Interviewer: The target is methionine--tRNA ligase from Planctomycetota, with this sequence: MSRAPQRRAPCCGVRGMRPPPIAPPWTGVRRPEDRTMTEASDIITIGDFAKVKLRVARVLEAREHPNADKLLILKVDLGGERRQICAGLRGHYTPEQLVGRNLVVVANLAPRMMRGEESNGMLLAASDGEHRRVVFLTPEADIEPGAAVS

The starting minibinder is: SEVREVELGGERFPLRLMYDEQFGRPRWRPSFPYSSNASRVEHLRANIRFTRALLRSGLLSAEERRDERRELRDLRRSLRIAIREYRAEQAAQ

Co-folded model of the target and the binder:
Amino acid sequence: MSRAPQRRAPCCGVRGMRPPPIAPPWTGVRRPEDRTMTEASDIITIGDFAKVKLRVARVLEAREHPNADKLLILKVDLGGERRQICAGLRGHYTPEQLVGRNLVVVANLAPRMMRGEESNGMLLAASDGEHRRVVFLTPEADIEPGAAVS
Amino acid sequence: SEVREVELGGERFPLRLMYDEQFGRPRWRPSFPYSSNASRVEHLRANIRFTRALLRSGLLSAEERRDERRELRDLRRSLRIAIREYRAEQAAQ
Repeated sequence: MSRAPQRRAPCCGVRGMRPPPIAPPWTGVRRPEDRTMTEASDIITIGDFAKVKLRVARVLEAREHPNADKLLILKVDLGGERRQICAGLRGHYTPEQLVGRNLVVVANLAPRMMRGEESNGMLLAASDGEHRRVVFLTPEADIEPGAAVS
Repeated sequence: SEVREVELGGERFPLRLMYDEQFGRPRWRPSFPYSSNASRVEHLRANIRFTRALLRSGLLSAEERRDERRELRDLRRSLRIAIREYRAEQAAQ
């Protein structure tokens, strides 16, 4: 409900800030005008899938998220680039179990702030319908961090 | 991603667009890659400075102020822990 009031203070959008061509910078941008979002379709094209950039990432460090009981914070290597990712693996893996492991990550997900920690990417994991087990995806054999997944 | 600079209260902030599903829209926030305890501390401090400036700006609705205050609480807790971890890392050297 954060967007219910539309009161932007009259003077504040321009006090040292240039109005963006779309929306005030702190309220973000409107979603793309794509009317297909009202359509209940679960079939995608190869072009839709190609927009998702999947990469192998290697866990360099892992620790418990300070503000979220279900999250771990991972530092990962994406092949010369390092990132922080918040992942819902807490209670399923200890930080020690994750260090040195390879993950499959969505590398081009917009960054998110998750309870005070930035998350730049998302790992893929399988879970059962009751979430008793969450098992992250990994390449069957070792491969260098940053490898493309298609 | 695109960086935009904004000025709030005489201070300049480099912002990147961040998607936040809870709010149903993207938001512009300080954002940059970090992977060490030192850079994590800097990232958290930048976000706290920006959040405080935004709360003082008069630009936010009451609901938006409540959301930003909650985020500020989380940021401060994260920073406290990040500093503790940084100090422990330095002491172990």

Designer: All the structures and binding changes here are computed predictions, not laboratory measurements.

Interviewer: The first step is Y19R/R25V in the binder. What happens?

Designer: Y19 makes a backbone-to-backbone hydrogen bond with target P111, while R25 has no consistent contact. The pair is predicted to destabilize the complex. R19 keeps that bond, adds another to target M113 and rests against target R112 as the binder shifts. These gains don't explain the loss, and neither substitution can be blamed alone. The starting design remains the template, meaning the best design so far, on which the next step builds.

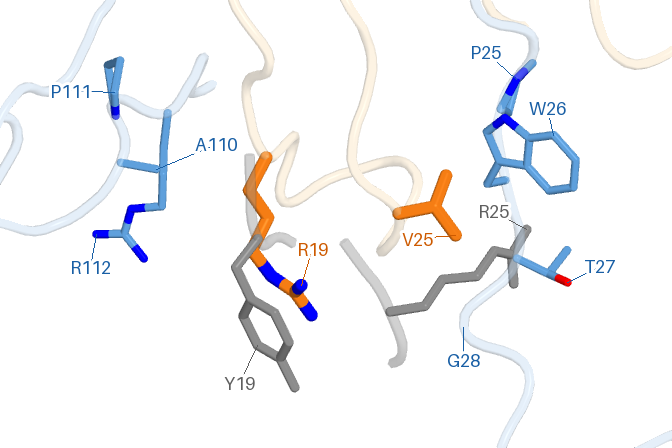
Binder substitutions Y19R/R25V, with old side chains in gray, new ones in orange, and target residues including W26, P111 and R112 in blue. In every panel, a dashed line is a polar contact in that particular model; only those that persist from model to model count as bonds in the text.

Interviewer: What about R40I?

Designer: R40, in the binder's first helix, forms a salt bridge with target E117 but also sits near the like charge of target R63. Isoleucine is predicted to destabilize the complex severely, and the binder can no longer be placed reliably. The salt bridge probably outweighs any repulsion, so R40 stays.

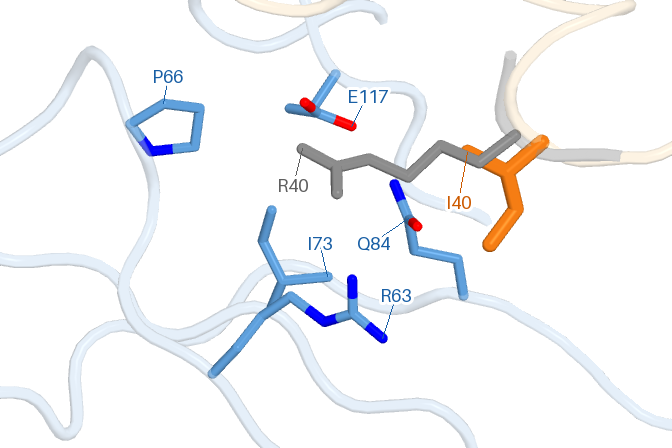
R40I laid onto the earlier pose, with target R63, P66, I73, Q84 and E117.

Interviewer: And F23Y/W28M?

Designer: Loop residue F23 has no lasting contact, and W28, on the third strand, grazes target P25, W26 and G28. Predicted stability is about the same, so the template stands. Neither new residue engages the target, though binder E21 settles against target R112.

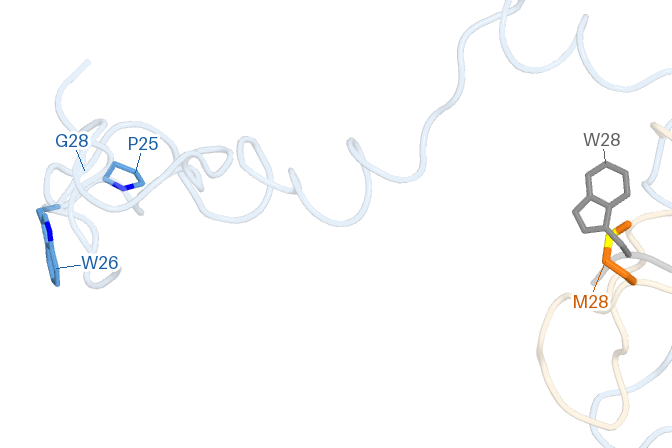
W28M with target P25, W26 and G28.

Interviewer: What does Q22G do?

Designer: Q22 sits in a binder loop with no regular partner on the target. Glycine leaves the predicted stability essentially unchanged and isn't kept. It brushes target M113, and binder D20 moves against that methionine, while Y19 loses its backbone bond to target P111.

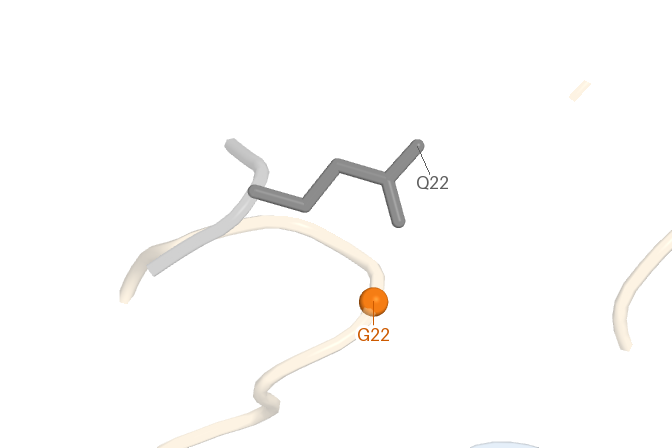
Q22G, with the old binder laid onto the new pose.

Interviewer: How does L17M fare?

Designer: L17, on the second strand, lightly touches target V29 and P111. The prediction is neutral, so leucine stays. Methionine only skims target A110 and P111, apparently trading one marginal contact for another.

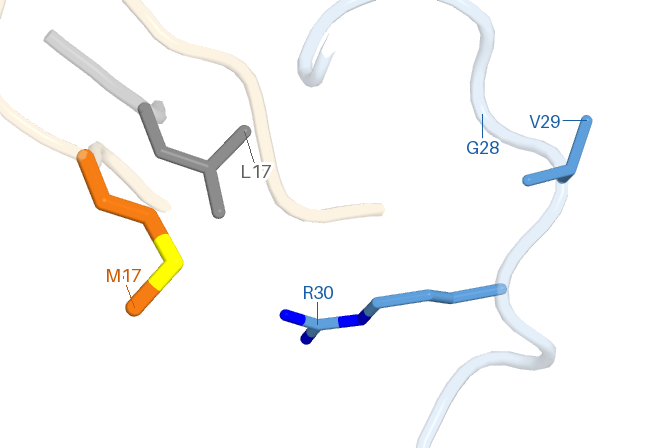
L17M with target G28, V29 and R30.

Interviewer: What happens with L75R?

Designer: L75, in the second helix, lies against target M113 and G116. Arginine is predicted neither to stabilize nor to destabilize the complex, and isn't adopted. It gives up M113 but stays against G116 and hydrogen-bonds to its backbone. That polar contact may offset the lost hydrophobic packing.

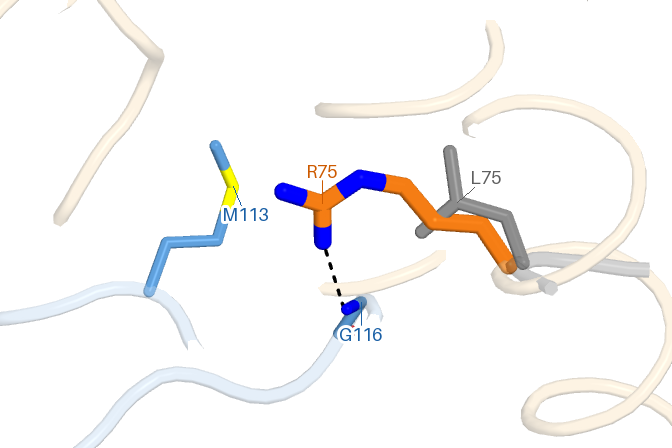
L75R with target M113 and G116.

Interviewer: And the pair P26E/F32L?

Designer: P26, on the third strand, grazes target G28 and V29, and loop residue F32 just reaches target E118. Together the substitutions are predicted to stabilize the complex, and this becomes the template. E26 has no persistent contact, and L32 still only brushes E118. The binder repositions, however, bringing D20 and R29 against target M113 and S78 against target P66, while some contacts go, including Y19's backbone bond. The benefit may come from that reseating, but neither substitution can be credited alone.

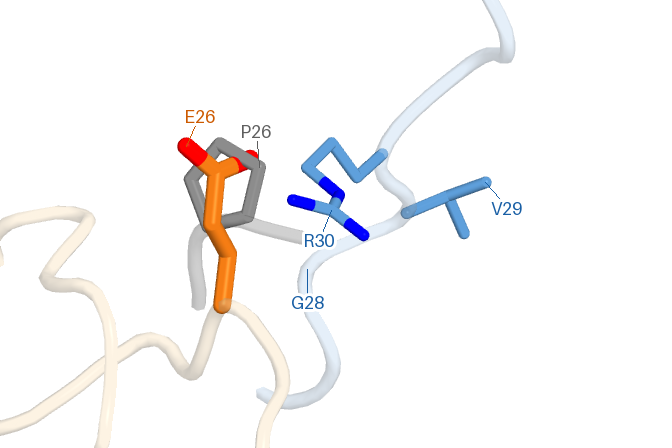
P26E with target G28, V29 and R30.

Interviewer: What does M18S do to that template?

Designer: M18, on the second strand, nestles against target P111, M113 and E118. Serine is predicted to destabilize the complex greatly and is dropped. Of those partners it retains only P111. A small polar side chain probably cannot fill the space that the long, flexible methionine covers.

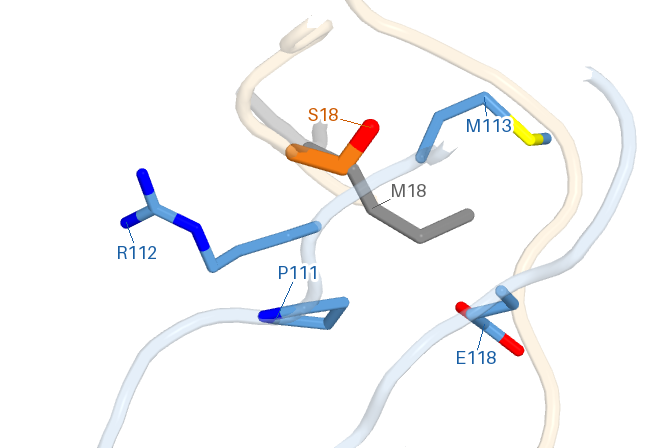
M18S with target P111, R112, M113 and E118.

Interviewer: How about L54V?

Designer: L54, in the first helix, leans on target W26. The change is predicted to destabilize the complex, so leucine remains. Valine makes no sustained contact, likely because it is too short to reach the tryptophan ring.

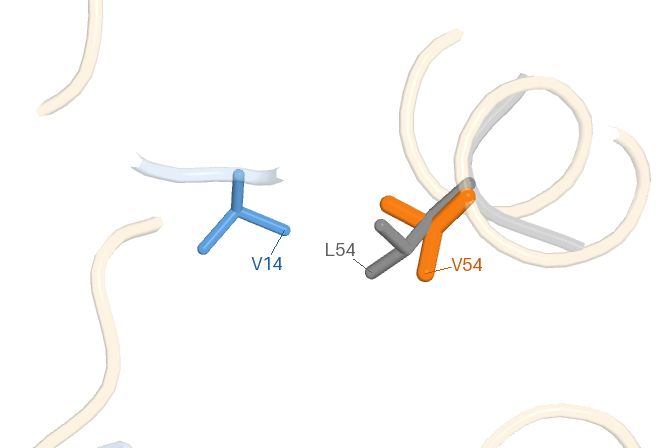
L54V with target V14, the old binder laid onto the new pose.

Interviewer: And E2P?

Designer: E2, near the binder's amino terminus, has no stable contact. Predicted stability hardly moves, and the template is unchanged. Proline doesn't engage the target either, but binder L54 and L59 come away from target W26. That contact apparently isn't always needed, which tempers my explanation for L54V.

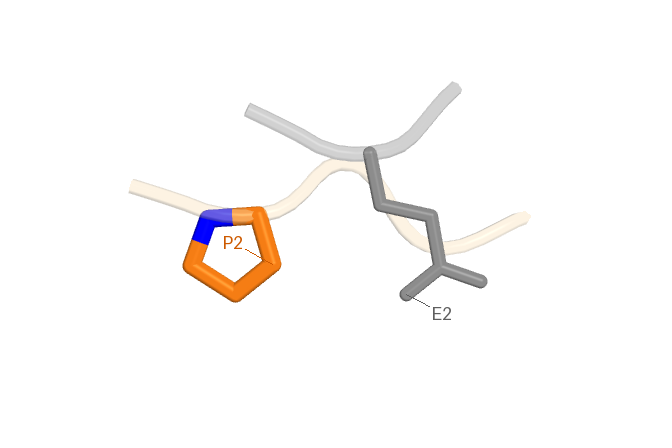
The binder's E2P substitution in close-up.

Interviewer: What comes of L17I?

Designer: In this template L17 has no consistent target contact. Isoleucine is predicted to destabilize the complex and is set aside. It grazes target A110 and P111, and the binder regains some starting contacts while R29 leaves target M113 and S78 leaves target P66. Since methionine is tolerated, albeit in the earlier template, branching next to the backbone may be what alters the strand's fit.

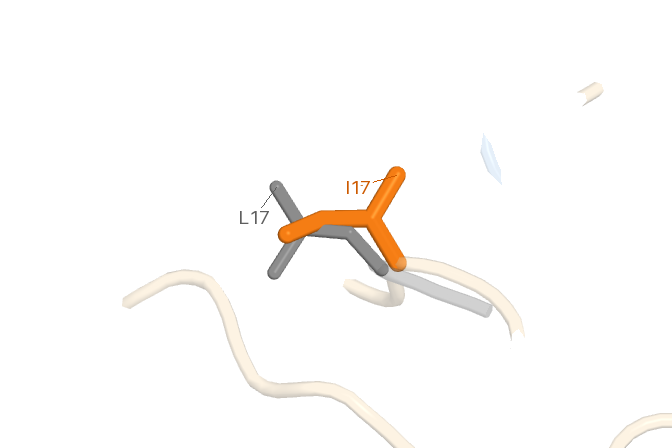
L17I, with the old binder laid onto the new pose.

Interviewer: What about S1A/N37G?

Designer: Both are binder loop residues with faint contacts, S1 to target P111 and N37 to target E61 and K75. The pair makes no appreciable difference to predicted stability and isn't carried forward. Both light contacts vanish, suggesting they contribute little. Packing against target W26 is again lost without evident cost.

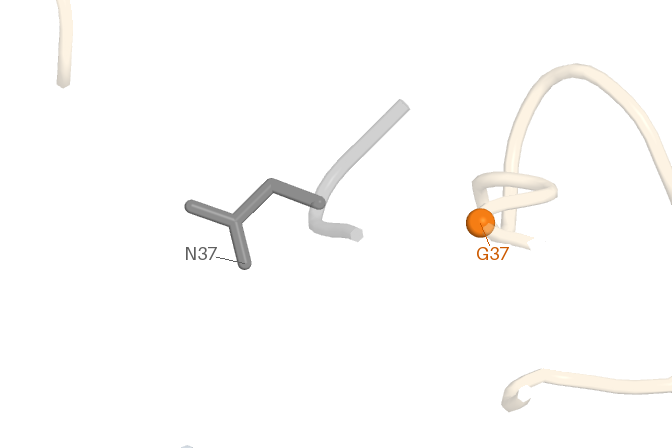
N37G, with the old binder laid onto the new pose.

Interviewer: And Y34S/H43G?

Designer: Loop residue Y34 rests on target R82 and R83, and H43, in the first helix, skims target E118. The complex is predicted to be about as stable as before, so the template holds. Neither smaller residue keeps a contact. Elsewhere, binder Y19 bonds to target P111, D74 meets target R115 and S78 bonds to target E117, which may compensate.

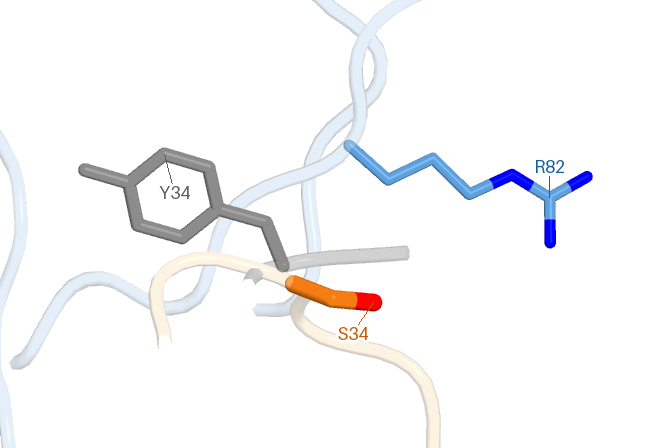
Y34S with target R82, the old binder laid onto the new pose.

Interviewer: What does I81Q do?

Designer: I81, in the second helix, makes only glancing contact with target P66. Glutamine is predicted to stabilize the complex and joins the template. It sits against P66 and hydrogen-bonds to the backbone of target E64. Along the same helix, D74 gains packing with target R115, R77 with P66, and S78 bonds to target E117. The amide probably anchors this helix through a bond that isoleucine's side chain cannot make.

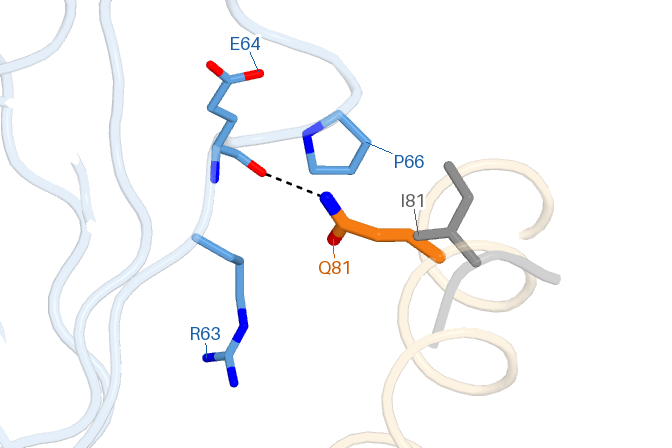
I81Q with target R63, E64 and P66.

Interviewer: How does D20K fare?

Designer: D20, on the second strand, lies against target M113. Lysine is predicted to destabilize the complex sharply, so aspartate stays. No trustworthy arrangement emerges, leaving no new contacts to inspect. One possibility is that a longer, positive side chain suits this target segment poorly, since it carries R112 and R115.

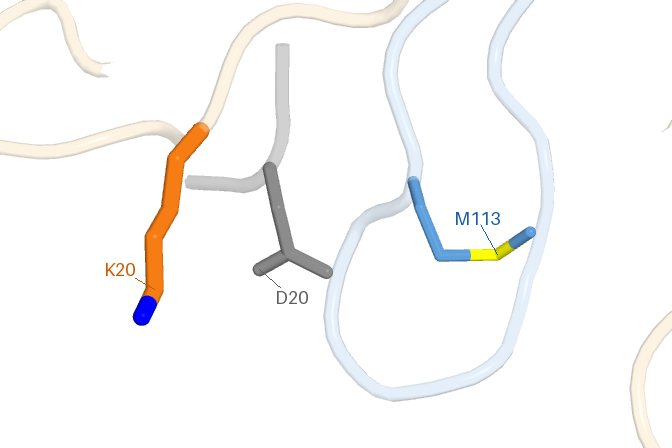
D20K with target M113.

Interviewer: What about Q22V?

Designer: In the current template, Q22 rests against target R115. A large destabilization of the complex is predicted, and valine is rejected. It still touches R115, and the shifted binder even gains contacts, so these don't explain the result. Glycine's neutrality comes from an earlier template in which Q22 has no partner. Either the position now matters more, or the loop may accommodate a branched residue badly.

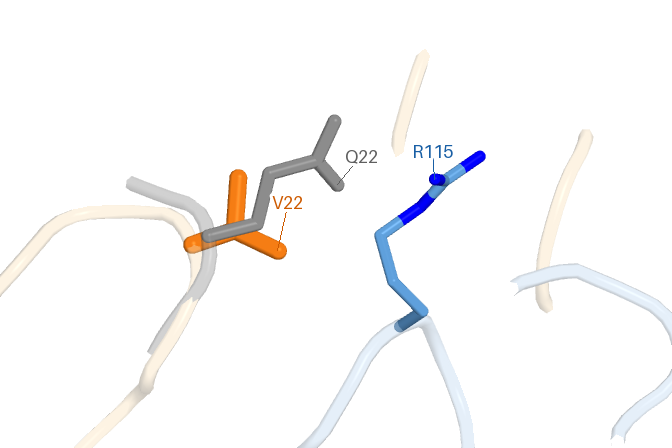
Q22V with target R115.

Interviewer: And Q81H?

Designer: Q81 has its hydrogen bond to the target's E64 backbone and its packing with target P66. Histidine is predicted to destabilize the complex, so glutamine is retained. The ring keeps the P66 contact but loses the bond. Both isoleucine and histidine lack that bond and fall behind glutamine, which suggests it is the useful feature.

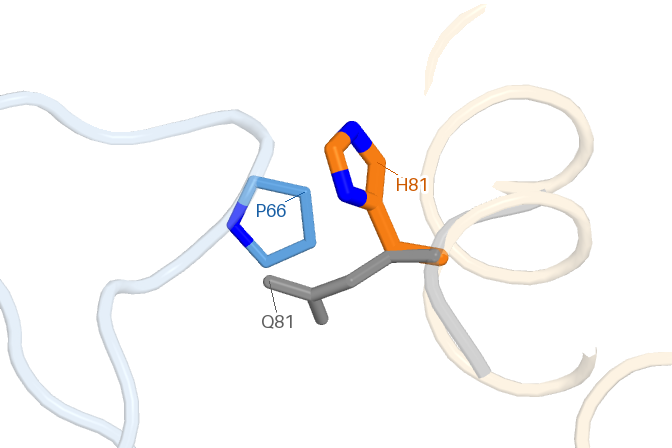
Q81H with target P66, the old binder laid onto the new pose.

Interviewer: What happens with Y34W?

Designer: Y34 now lies against target Q84 and E118. Tryptophan is predicted to stabilize the complex and is carried forward. It keeps both contacts, extends to target R83 and hydrogen-bonds to E118. Binder S31 loses its own bond to E118, while R29 returns to target M113. The larger ring probably helps by covering more surface while offering a hydrogen-bond donor. Given the neutral Y34S/H43G result, this position seems able to add stability without being essential.

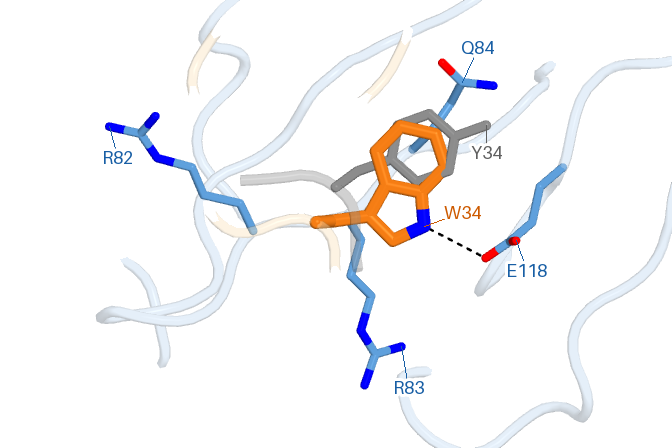
Y34W with target R82, R83, Q84 and E118, the old binder laid onto the new pose.

Interviewer: Which design comes out best overall?

Designer: The one carrying P26E/F32L/Y34W/I81Q. It is predicted to form a far more stable complex than the starting design, with a confidently modelled interface. Its sequence is: SEVREVELGGERFPLRLMYDEQFGRERWRPSLPWSSNASRVEHLRANIRFTRALLRSGLLSAEERRDERRELRDLRRSLRQAIREYRAEQAAQ

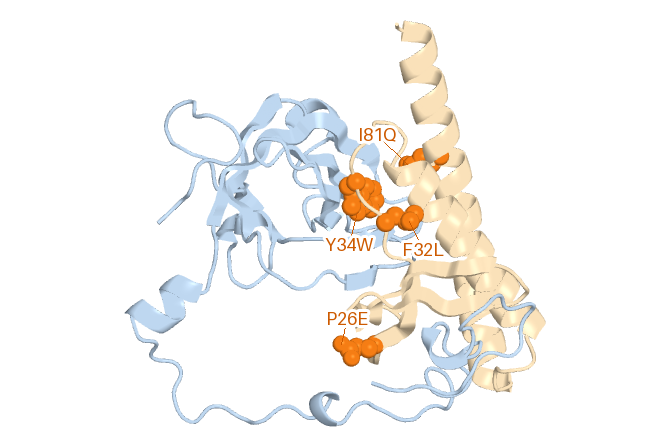
The whole final complex, with the target in pale blue, the binder in pale orange and side chains that differ from the start as orange spheres.

Interviewer: So what does this target want from a binder?

Designer: The predictions favor, above all, a close fit to the target stretch from P111 to E118. On the binder, that means a long hydrophobic side chain at 18, aspartate rather than lysine at 20, and glutamine rather than valine at 22. Binder Y19 and E21 make backbone bonds to target M113. Complementary charges surround them, with binder R40 meeting target E117, E21 meeting target R112 and D74 meeting target R115, though of these salt bridges only R40's is probed by a substitution.

They also favor side chains that pack and hydrogen-bond at once: glutamine at binder position 81 for target P66 and the E64 backbone, and tryptophan at 34 for target R83, Q84 and E118. P26E/F32L is supported only as a pair, and leucine is preferred to valine at binder position 54, beside target W26.

The changes to avoid in the binder are shrinking M18 to serine, making R40 hydrophobic, reversing the charge at 20, and putting side chains that branch next to the backbone at 17, 22 or 54. Extra contacts alone are a poor guide, since several variants gain them and are still predicted to destabilize the complex.